A nanobody on an Actinomycetota metal-sulfur cluster biosynthetic enzyme: a case study in interface design

Target, a metal-sulfur cluster biosynthetic enzyme from Actinomycetota (possibly one domain of it): MSTTSMSIEEEIRTAAGSVPDPEIRKTMAQLGMIDEVELREGGNAIIRYHLTSPLCPSPFAISIGKEIRRRVELVEGVTRATVEIRDHFIAKDIAAKVNEVEIAKDAPPWL
Binder, a nanobody of 119 residues, as it stands at the outset: QVQLVESGGGLVQAGGSLRLSCAASGIVSSLSAMGWYRQAPGKERELVAGIDLDTDITYYADSVKGRFTISRDNAKNTVYLQMNSLKPEDTAVYYCAAQNRFSPHGQYWGQGTQVTVSS

A model of the two together, with the target as the first chain:
Amino acid sequence: MSTTSMSIEEEIRTAAGSVPDPEIRKTMAQLGMIDEVELREGGNAIIRYHLTSPLCPSPFAISIGKEIRRRVELVEGVTRATVEIRDHFIAKDIAAKVNEVEIAKDAPPWL
Amino acid sequence: QVQLVESGGGLVQAGGSLRLSCAASGIVSSLSAMGWYRQAPGKERELVAGIDLDTDITYYADSVKGRFTISRDNAKNTVYLQMNSLKPEDTAVYYCAAQNRFSPHGQYWGQGTQVTVSS
């Protein structure tokens, strides 16, 4: 039972914002790096974020984006999250990696 | 650990061309990307063109697509910006930037070179 009345969008923003920066001891929320949070029909969340530089190395940008997706998908009422980086010079390639569907490790080999 | 030296700026008439050069020295293997930013008076610095040093994937701001070309010469550790069909709105200080592969907040900057396009 929650003692706080938060909307699902507020819970999504909190989850996304909780992701720490890998180099600075601050979260994405503390750095002001979560730009947009939307919840669409069917529990489809859309999150847009940015980093300090549009040239940020892609492994860091992907890692942050994947962690945002993971935490947002744990929010009750969210069925999937689509996470997109803004203002990055290879934003489309990063988004493709962040949102890729991974085959479960324990999936039967015939799948 | 990395130093960037820009050259090639100047005054040119609208429709003209310029080629900017950015020579990188120091521990250049630590770089993952290089690019050109510009800043016009009263405006924020914006990324104009970039290149991923591992894949050669390039990026261009919409305002310069088809007119500007970023390229590099690995033997000289130099990145170039070929600027064609220049417009007065391209007038700005152009900065070379490079990104440290291992530090998301680690960027190196050149001193800037003025490009002025007269109408």
């Amino acid at each position: 039972m929650s003692t706080t009345s938060m909307s699902i969008e507020e819970e999504i923003r909190t989850a996304a914002g909780s992701v720490p920066d890998p180099e600075i001891r601050k979260t994405m929320a503390q750095l002001g790096m979560i730009d947009e949070v939307e919840l669409r029909e069917g529990g489809n969340a859309i999150i847009r974020y940015h980093l300090t530089s549009p040239l940020c190395p892609s492994p860091f940008a992907i890692s942050i984006g994947k962690e945002i997706r993971r935490r947002v998908e744990l929010v009750e009422g969210v069925t999937r999250a689509t996470v997109e980086i803004r203002d990055h010079f290879i934003a489309k390639d990063i988004a493709a990696k962040v949102n890729e569907v991974e085959i479960a490790k324990d999936a039967p080999p015939w799948l | 650990q990395v130093q960037l030296v820009e050259s090639g700026g100047g005054l040119v008439q609208a429709g003209g061309s310029l080629r900017l050069s950015c020579a990188a020295s120091g521990i250049v293997s630590s770089l993952s990307a290089m690019g050109w930013y510009r800043q016009a008076p009263g405006k924020e610095r914006e990324l104009v063109a970039g290149i991923d040093l591992d894949t050669d994937i390039t990026y261009y701001a919409d305002s310069v697509k088809g007119r500007f070309t970023i390229s590099r010469d690995n033997a000289k550790n130099t990145v170039y910006l070929q600027m064609n069909s220049l417009k007065p709105e391209d007038t700005a200080v152009y900065y070379c930037a490079a990104q440290n592969r291992f530090s998301p907040h680690g960027q190196y900057w050149g001193q800037g070179t003025q490009v002025t396009v007269s109408s």

Residues are numbered sequentially along each chain as shown, not by an antibody scheme. Every structure and every outcome below is a prediction model's view of the interface, computed rather than measured at the bench; whether any of these variants truly binds is unknown.

The site on the target combines a loop running from D21 to I24, a second loop from L51 to P57, the helical residues L31, F60 and I64, and a further patch formed by F89, I90 and D93. It is largely hydrophobic, with acidic residues at D21, E23 and D93. In the starting model, the binder's CDR3 covers the first two loops: Q99 packs against L55 and P57, S103 hydrogen-bonds to E23, P104 rests on E23 and F60, and H105 hydrogen-bonds to D21 and T52. CDR2 covers the F89 patch through D52, I57 and Y59. A33 in CDR1 and the framework residues Y37 and L47 pack around P54 and L55. In what follows, each variant is built on the current lead, which at first is the starting design.

The first variant carries D52E in CDR2. D52 packs against the target's F89. Evaluated with D52E, this binder is predicted to bind about as strongly as the current lead, which stays unchanged. E52 still packs against F89. The mutation lengthens the side chain but keeps its negative charge, which probably explains why so little changes.

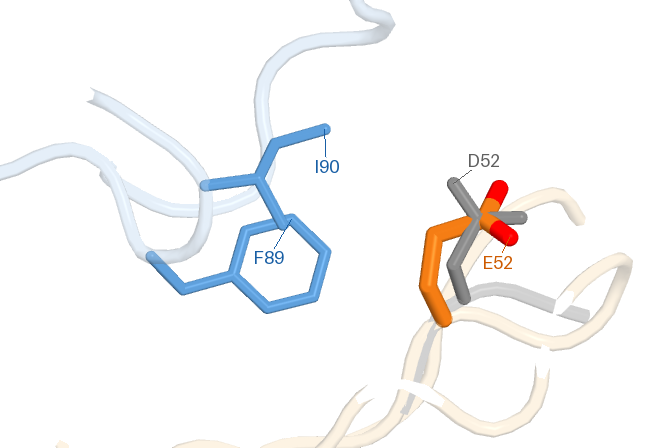
D52E near target residues F89 and I90, with the old side chain in gray, the new one in orange and the target's residues in blue. Here and below, any dashes link polar atoms that lie close in one sampled model; the text follows the consensus of the predictions, so the two can differ.

The next variant carries P104M in CDR3, where P104 packs against E23 and F60 of the target. Assessed with this mutation, the binder is predicted to outperform the current lead, and P104M is carried forward. M104 reaches much further than proline did, packing against D21, P22, E23, L51, C56, F60 and I64, while its backbone hydrogen-bonds to E23. A longer hydrophobic side chain likely suits this mostly nonpolar pocket better than a compact ring.

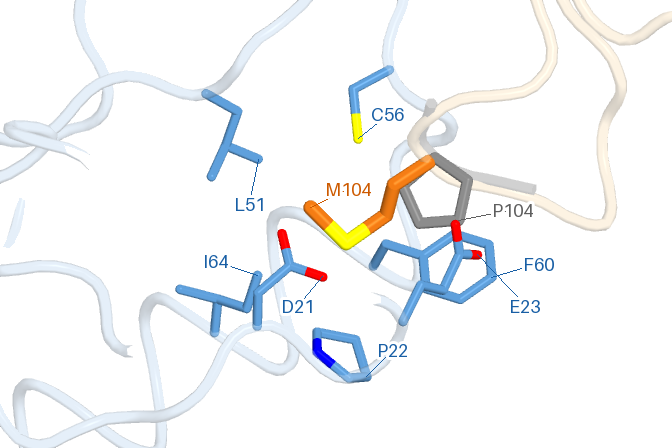
P104M among target residues D21, P22, E23, L51, C56, F60 and I64.

Two CDR3 mutations come together next, F102W and S103T. F102 only grazes E23 and F60, while S103 hydrogen-bonds to E23. For this variant, the interface with the target is predicted to bind no differently, within the model's resolution, and the current lead stays. W102 makes the same slight contacts as F102, and T103 keeps the hydrogen bond to E23, as expected when one hydroxyl side chain replaces another. The neighboring H105 loses its hydrogen bond to T52, without a visible net cost.

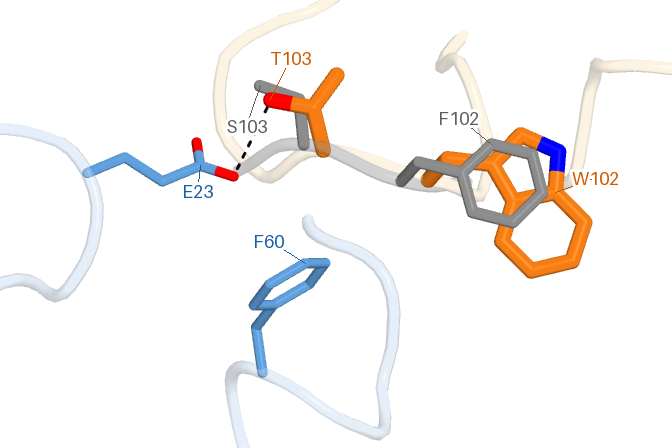
F102W and S103T beside target residues E23 and F60.

The following variant returns to position 104 with M104I. In the current lead, M104 fills the pocket between P22, E23, L51, C56, F60 and I64 and also touches D21. Evaluated with M104I, this binder is predicted to bind more weakly than the current lead, so M104 is kept. I104 retains the backbone hydrogen bond to E23 but packs only against P22, E23 and C56. Isoleucine is hydrophobic too, so the likely shortfall is reach: its shorter, branched side chain no longer contacts L51, F60 or I64.

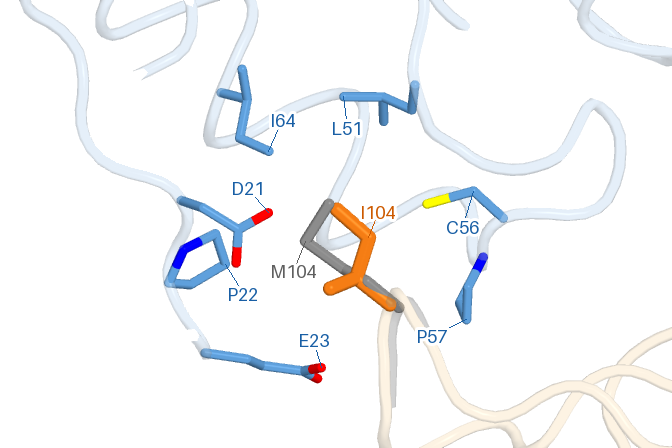
M104I among target residues D21, P22, E23, L51, C56, P57 and I64.

G50S then places a small polar side chain in CDR2, where G50 lies close to F89 with only marginal contact. Assessed with G50S, the binder is predicted to perform like the current lead, and the mutation is not carried forward. S50 brushes L55 as well as F89, but the contact remains slight, which fits the absence of any clear change.

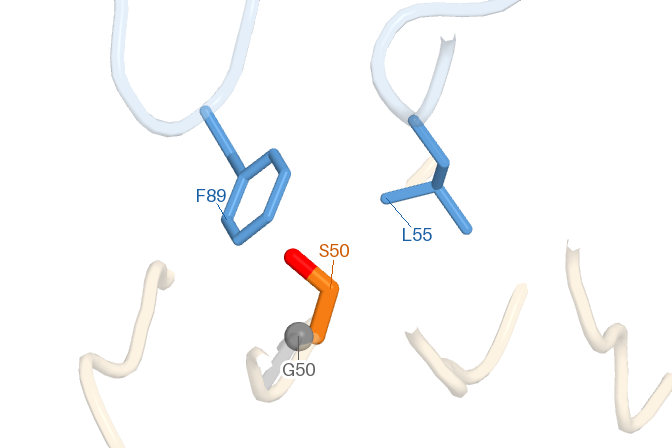
G50S near target residues L55 and F89.

Three mutations are combined in the next variant: I57L in CDR2, with S103T and Q107E in CDR3. I57 lies lightly against F89, I90 and D93, S103 hydrogen-bonds to E23, and Q107 makes marginal contact with S53. For this variant, the interface with the target is predicted to bind better, and all three mutations are carried forward. L57 packs against I90, T103 keeps the hydrogen bond to E23, and E107 gains one to S53. H105 again loses its hydrogen bond to T52. The new contacts of L57 and E107 may both contribute, but the variant doesn't separate them.

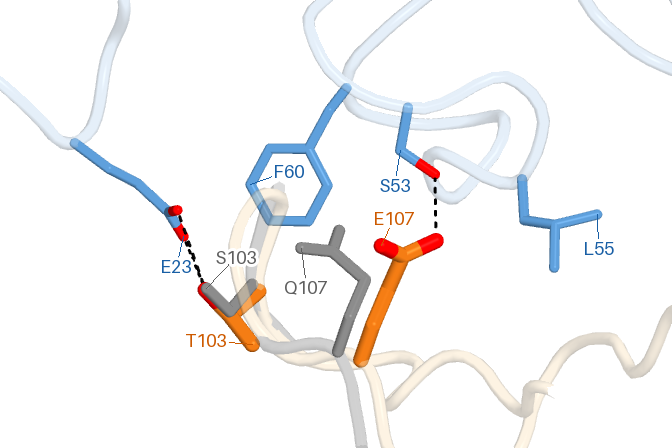
S103T and Q107E near target residues E23, S53, L55 and F60.

The next variant joins I51Y and D52F in CDR2 with M104S in CDR3. I51 makes slight contact with F89, D52 packs against F89, and M104 occupies its pocket between the two loops. Evaluated together, these mutations give a binder predicted to bind far more weakly than the current lead, which stays unchanged. The model offers no trustworthy placement for the three new side chains, so their contacts can't be read. Replacing M104 with a small polar serine probably hurts in a hydrophobic pocket, though the share of each mutation is unknown.

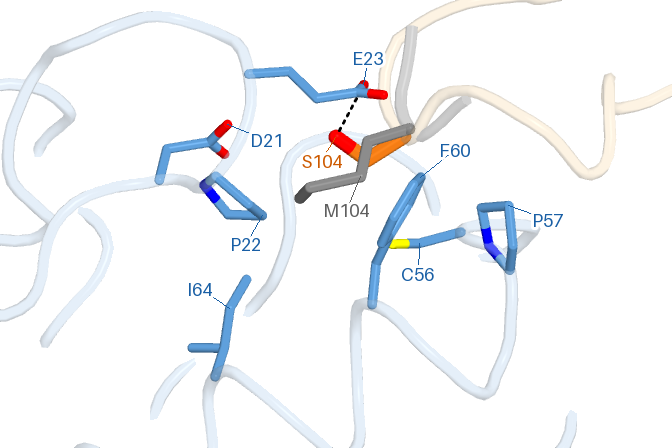
M104S among target residues D21, P22, E23, C56, P57, F60 and I64.

M34V in CDR1 and I51L in CDR2 are then tried as a pair. M34 lies at the edge of L55 and I51 at the edge of F89, each with only slight contact. Assessed with both, the binder is predicted to outperform the current lead, and both mutations are carried forward. V34 and L51 touch the same target residues just as lightly as before. The contacts therefore don't explain the gain, and neither mutation can be credited alone.

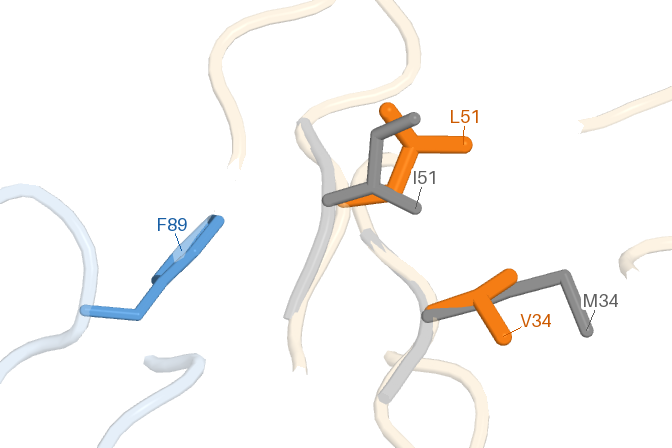
M34V and I51L, with target residue F89 shown.

At A33 in CDR1, the next variant introduces a long, positively charged side chain, A33R. A33 packs against L55 and F89. For the A33R variant, the interface with the target is predicted to bind far worse, and A33 is retained. Yet R33 appears well connected: it still packs against L55 and F89, and its side chain hydrogen-bonds to S58 and to the backbone of L55 and C56. One plausible reading is that a bulky charged group is costly in a tight, mostly hydrophobic spot, whatever hydrogen bonds it forms.

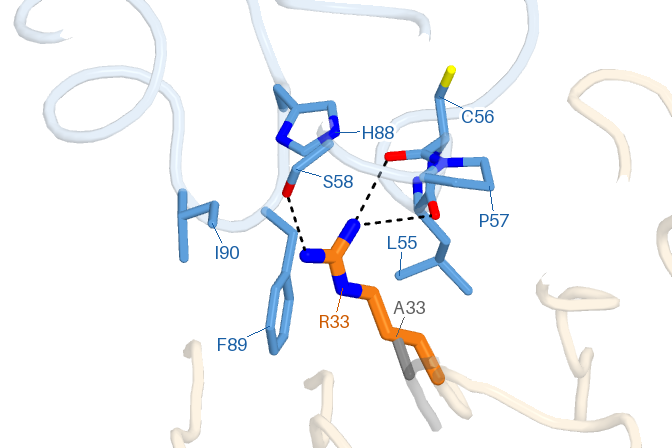
A33R among target residues L55, C56, P57, S58, H88, F89 and I90.

S32D in CDR1 is paired with L51G in CDR2. S32 just reaches P57, and L51 just reaches F89. Evaluated with both mutations, this binder is predicted to bind far more weakly than the current lead, which stays. D32 packs against P57 more fully than serine did, while G51 remains in slight contact with F89. The contacts don't account for so large a loss, and the pair leaves open which mutation matters more.

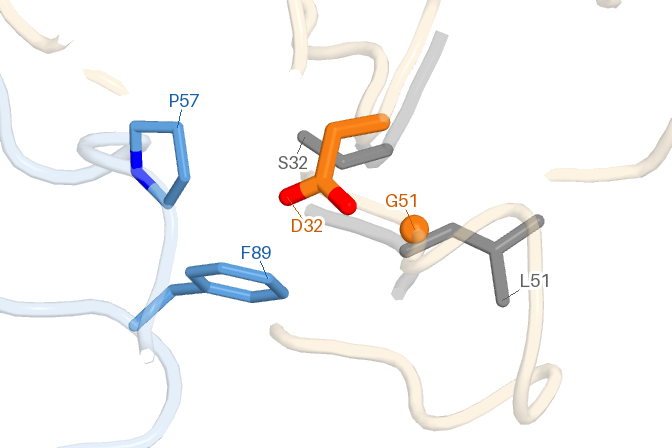
S32D and L51G near target residues P57 and F89.

The next variant carries H105R in CDR3. H105 packs against E23 and T52 of the target. Assessed with H105R, the binder is predicted to outperform the current lead, and the mutation is carried forward. R105 forms salt bridges with D21 and E23 and packs against I24 and T52, while the backbone of M104 gains a hydrogen bond to T52. A positive charge facing two acidic residues is the likely source of the gain.

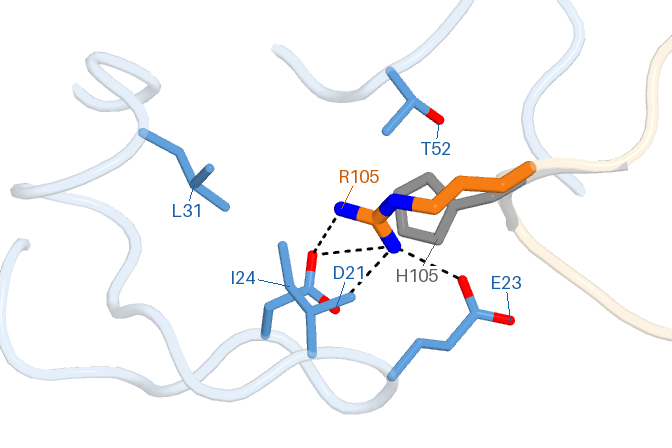
H105R among target residues D21, E23, I24, L31 and T52.

R101F replaces a charged CDR3 residue with an aromatic one. R101 makes only slight contact with P57 and F60. For the R101F variant, the interface with the target is predicted to bind worse, and R101 is kept. F101 packs against P59, while L57 loses its contact with D93. These small shifts give no firm explanation; the added aromatic contact evidently doesn't compensate in the model.

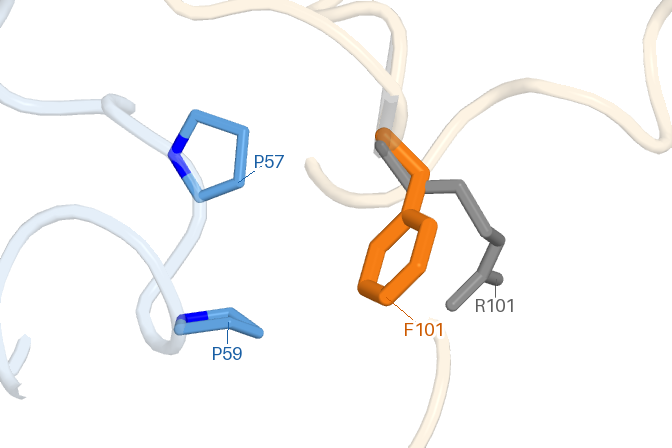
R101F near target residues P57 and P59.

Y59M in CDR2 is combined with R105S and E107G in CDR3. Y59 packs against F89, R105 holds its salt bridges to D21 and E23, and E107 hydrogen-bonds to S53. Evaluated with all three mutations, this binder is predicted to bind far more weakly than the current lead, which stays. M59 still packs against F89, but S105 keeps only a backbone hydrogen bond to E23, and G107 has no lasting contact with the target. The lost salt bridges probably weigh heavily, although the mutations aren't tested apart here.

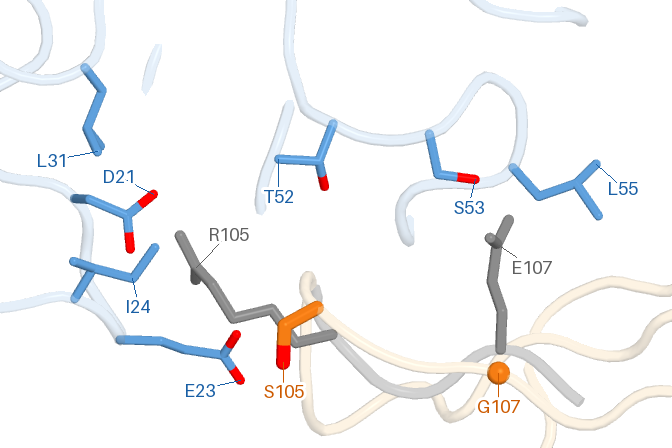
R105S and E107G among target residues D21, E23, I24, L31, T52, S53 and L55.

Position 59 is then changed alone, with Y59R. Y59 packs against F89. Assessed with Y59R, the binder is predicted to perform like the current lead, and tyrosine stays. R59 also packs against F89 and adds a salt bridge with D93, while L57 loses its contact with D93. The new charge pairing may be offset by what is given up, so the model sees no net advantage.

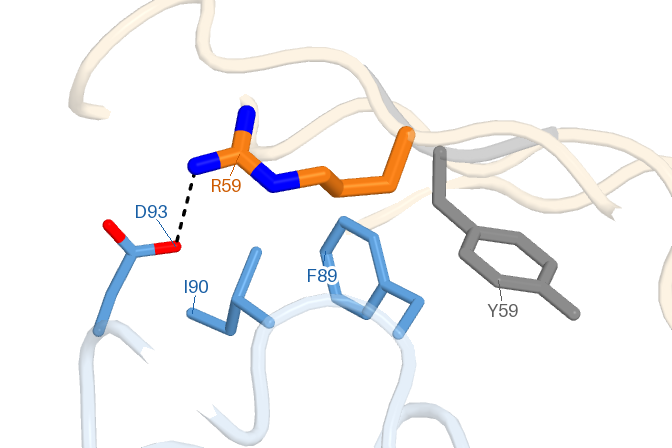
Y59R among target residues F89, I90 and D93.

Three CDR3 mutations follow together: Q99M, T103M and R105E. Q99 packs against L55 and P57, T103 hydrogen-bonds to E23, and R105 pairs with D21 and E23. For this variant, the interface with the target is predicted to bind far worse, and none of the three is carried forward. M99 and M103 gain hydrophobic contacts, M103 reaching C56, P57 and F60, but E105 has no lasting contact and M104 loses its packing against P22 and L51. Placing a negative charge near D21 and E23 is probably repulsive, though the combination prevents a firm assignment.

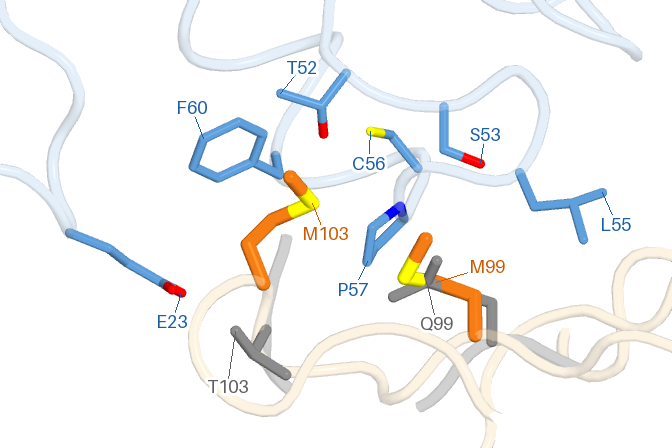
Q99M and T103M among target residues E23, T52, S53, L55, C56, P57 and F60.

S32G returns to CDR1, removing the side chain that just reaches P57. Evaluated with S32G, this binder is predicted to bind far more weakly than the current lead, and S32 is kept. G32 has no lasting contact with the target. Losing so slight a contact hardly explains so large a drop, and the model shows no clearer cause.

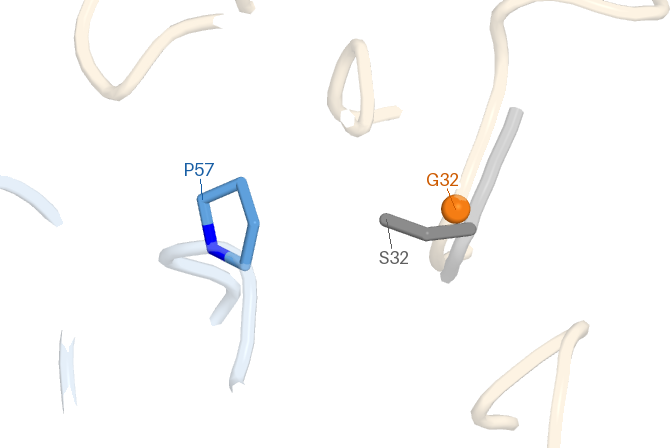
S32G near target residue P57.

The overall best is therefore the variant completed by H105R. It carries M34V, I51L, I57L, S103T, P104M, H105R and Q107E, and is predicted to bind far more strongly than the starting design, with a confidently modeled interface.

Best design: QVQLVESGGGLVQAGGSLRLSCAASGIVSSLSAVGWYRQAPGKERELVAGLDLDTDLTYYADSVKGRFTISRDNAKNTVYLQMNSLKPEDTAVYYCAAQNRFTMRGEYWGQGTQVTVSS

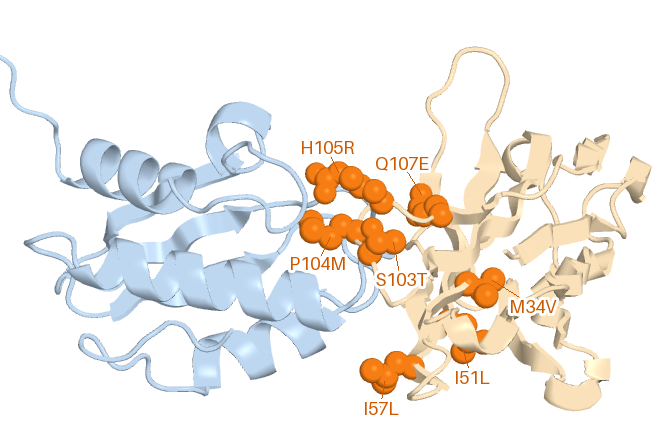
The whole complex, with the target in pale blue, the binder in pale orange and the side chains that differ from the start as orange spheres.

Taken together, the predictions favor a binder whose CDR3 supplies most of the grip. Position 104 wants a long, flexible hydrophobic side chain: methionine outranks both proline and isoleucine, and serine appears only in a variant that fares far worse. Position 105 wants a positive charge facing D21 and E23; arginine outranks histidine, while serine and glutamate each occur in much weaker combinations. At 103, a small hydroxyl side chain keeps the hydrogen bond to E23, and serine and threonine seem interchangeable. Glutamate at 107 can hydrogen-bond to S53, but its own contribution is never isolated.

Around F89 and I90, CDR2 has more latitude. Position 52 accepts aspartate or glutamate, position 59 accepts tyrosine or arginine, and leucine at 57 is favored only as part of a combination. In CDR1, the predictions favor keeping A33 small and S32 unchanged, even though the contacts of S32 don't show why. What to avoid is a bulky charge at 33, phenylalanine at 101 and, probably, a negative charge at 105. More contacts alone are a poor guide: A33R gains several and is still predicted to bind far worse.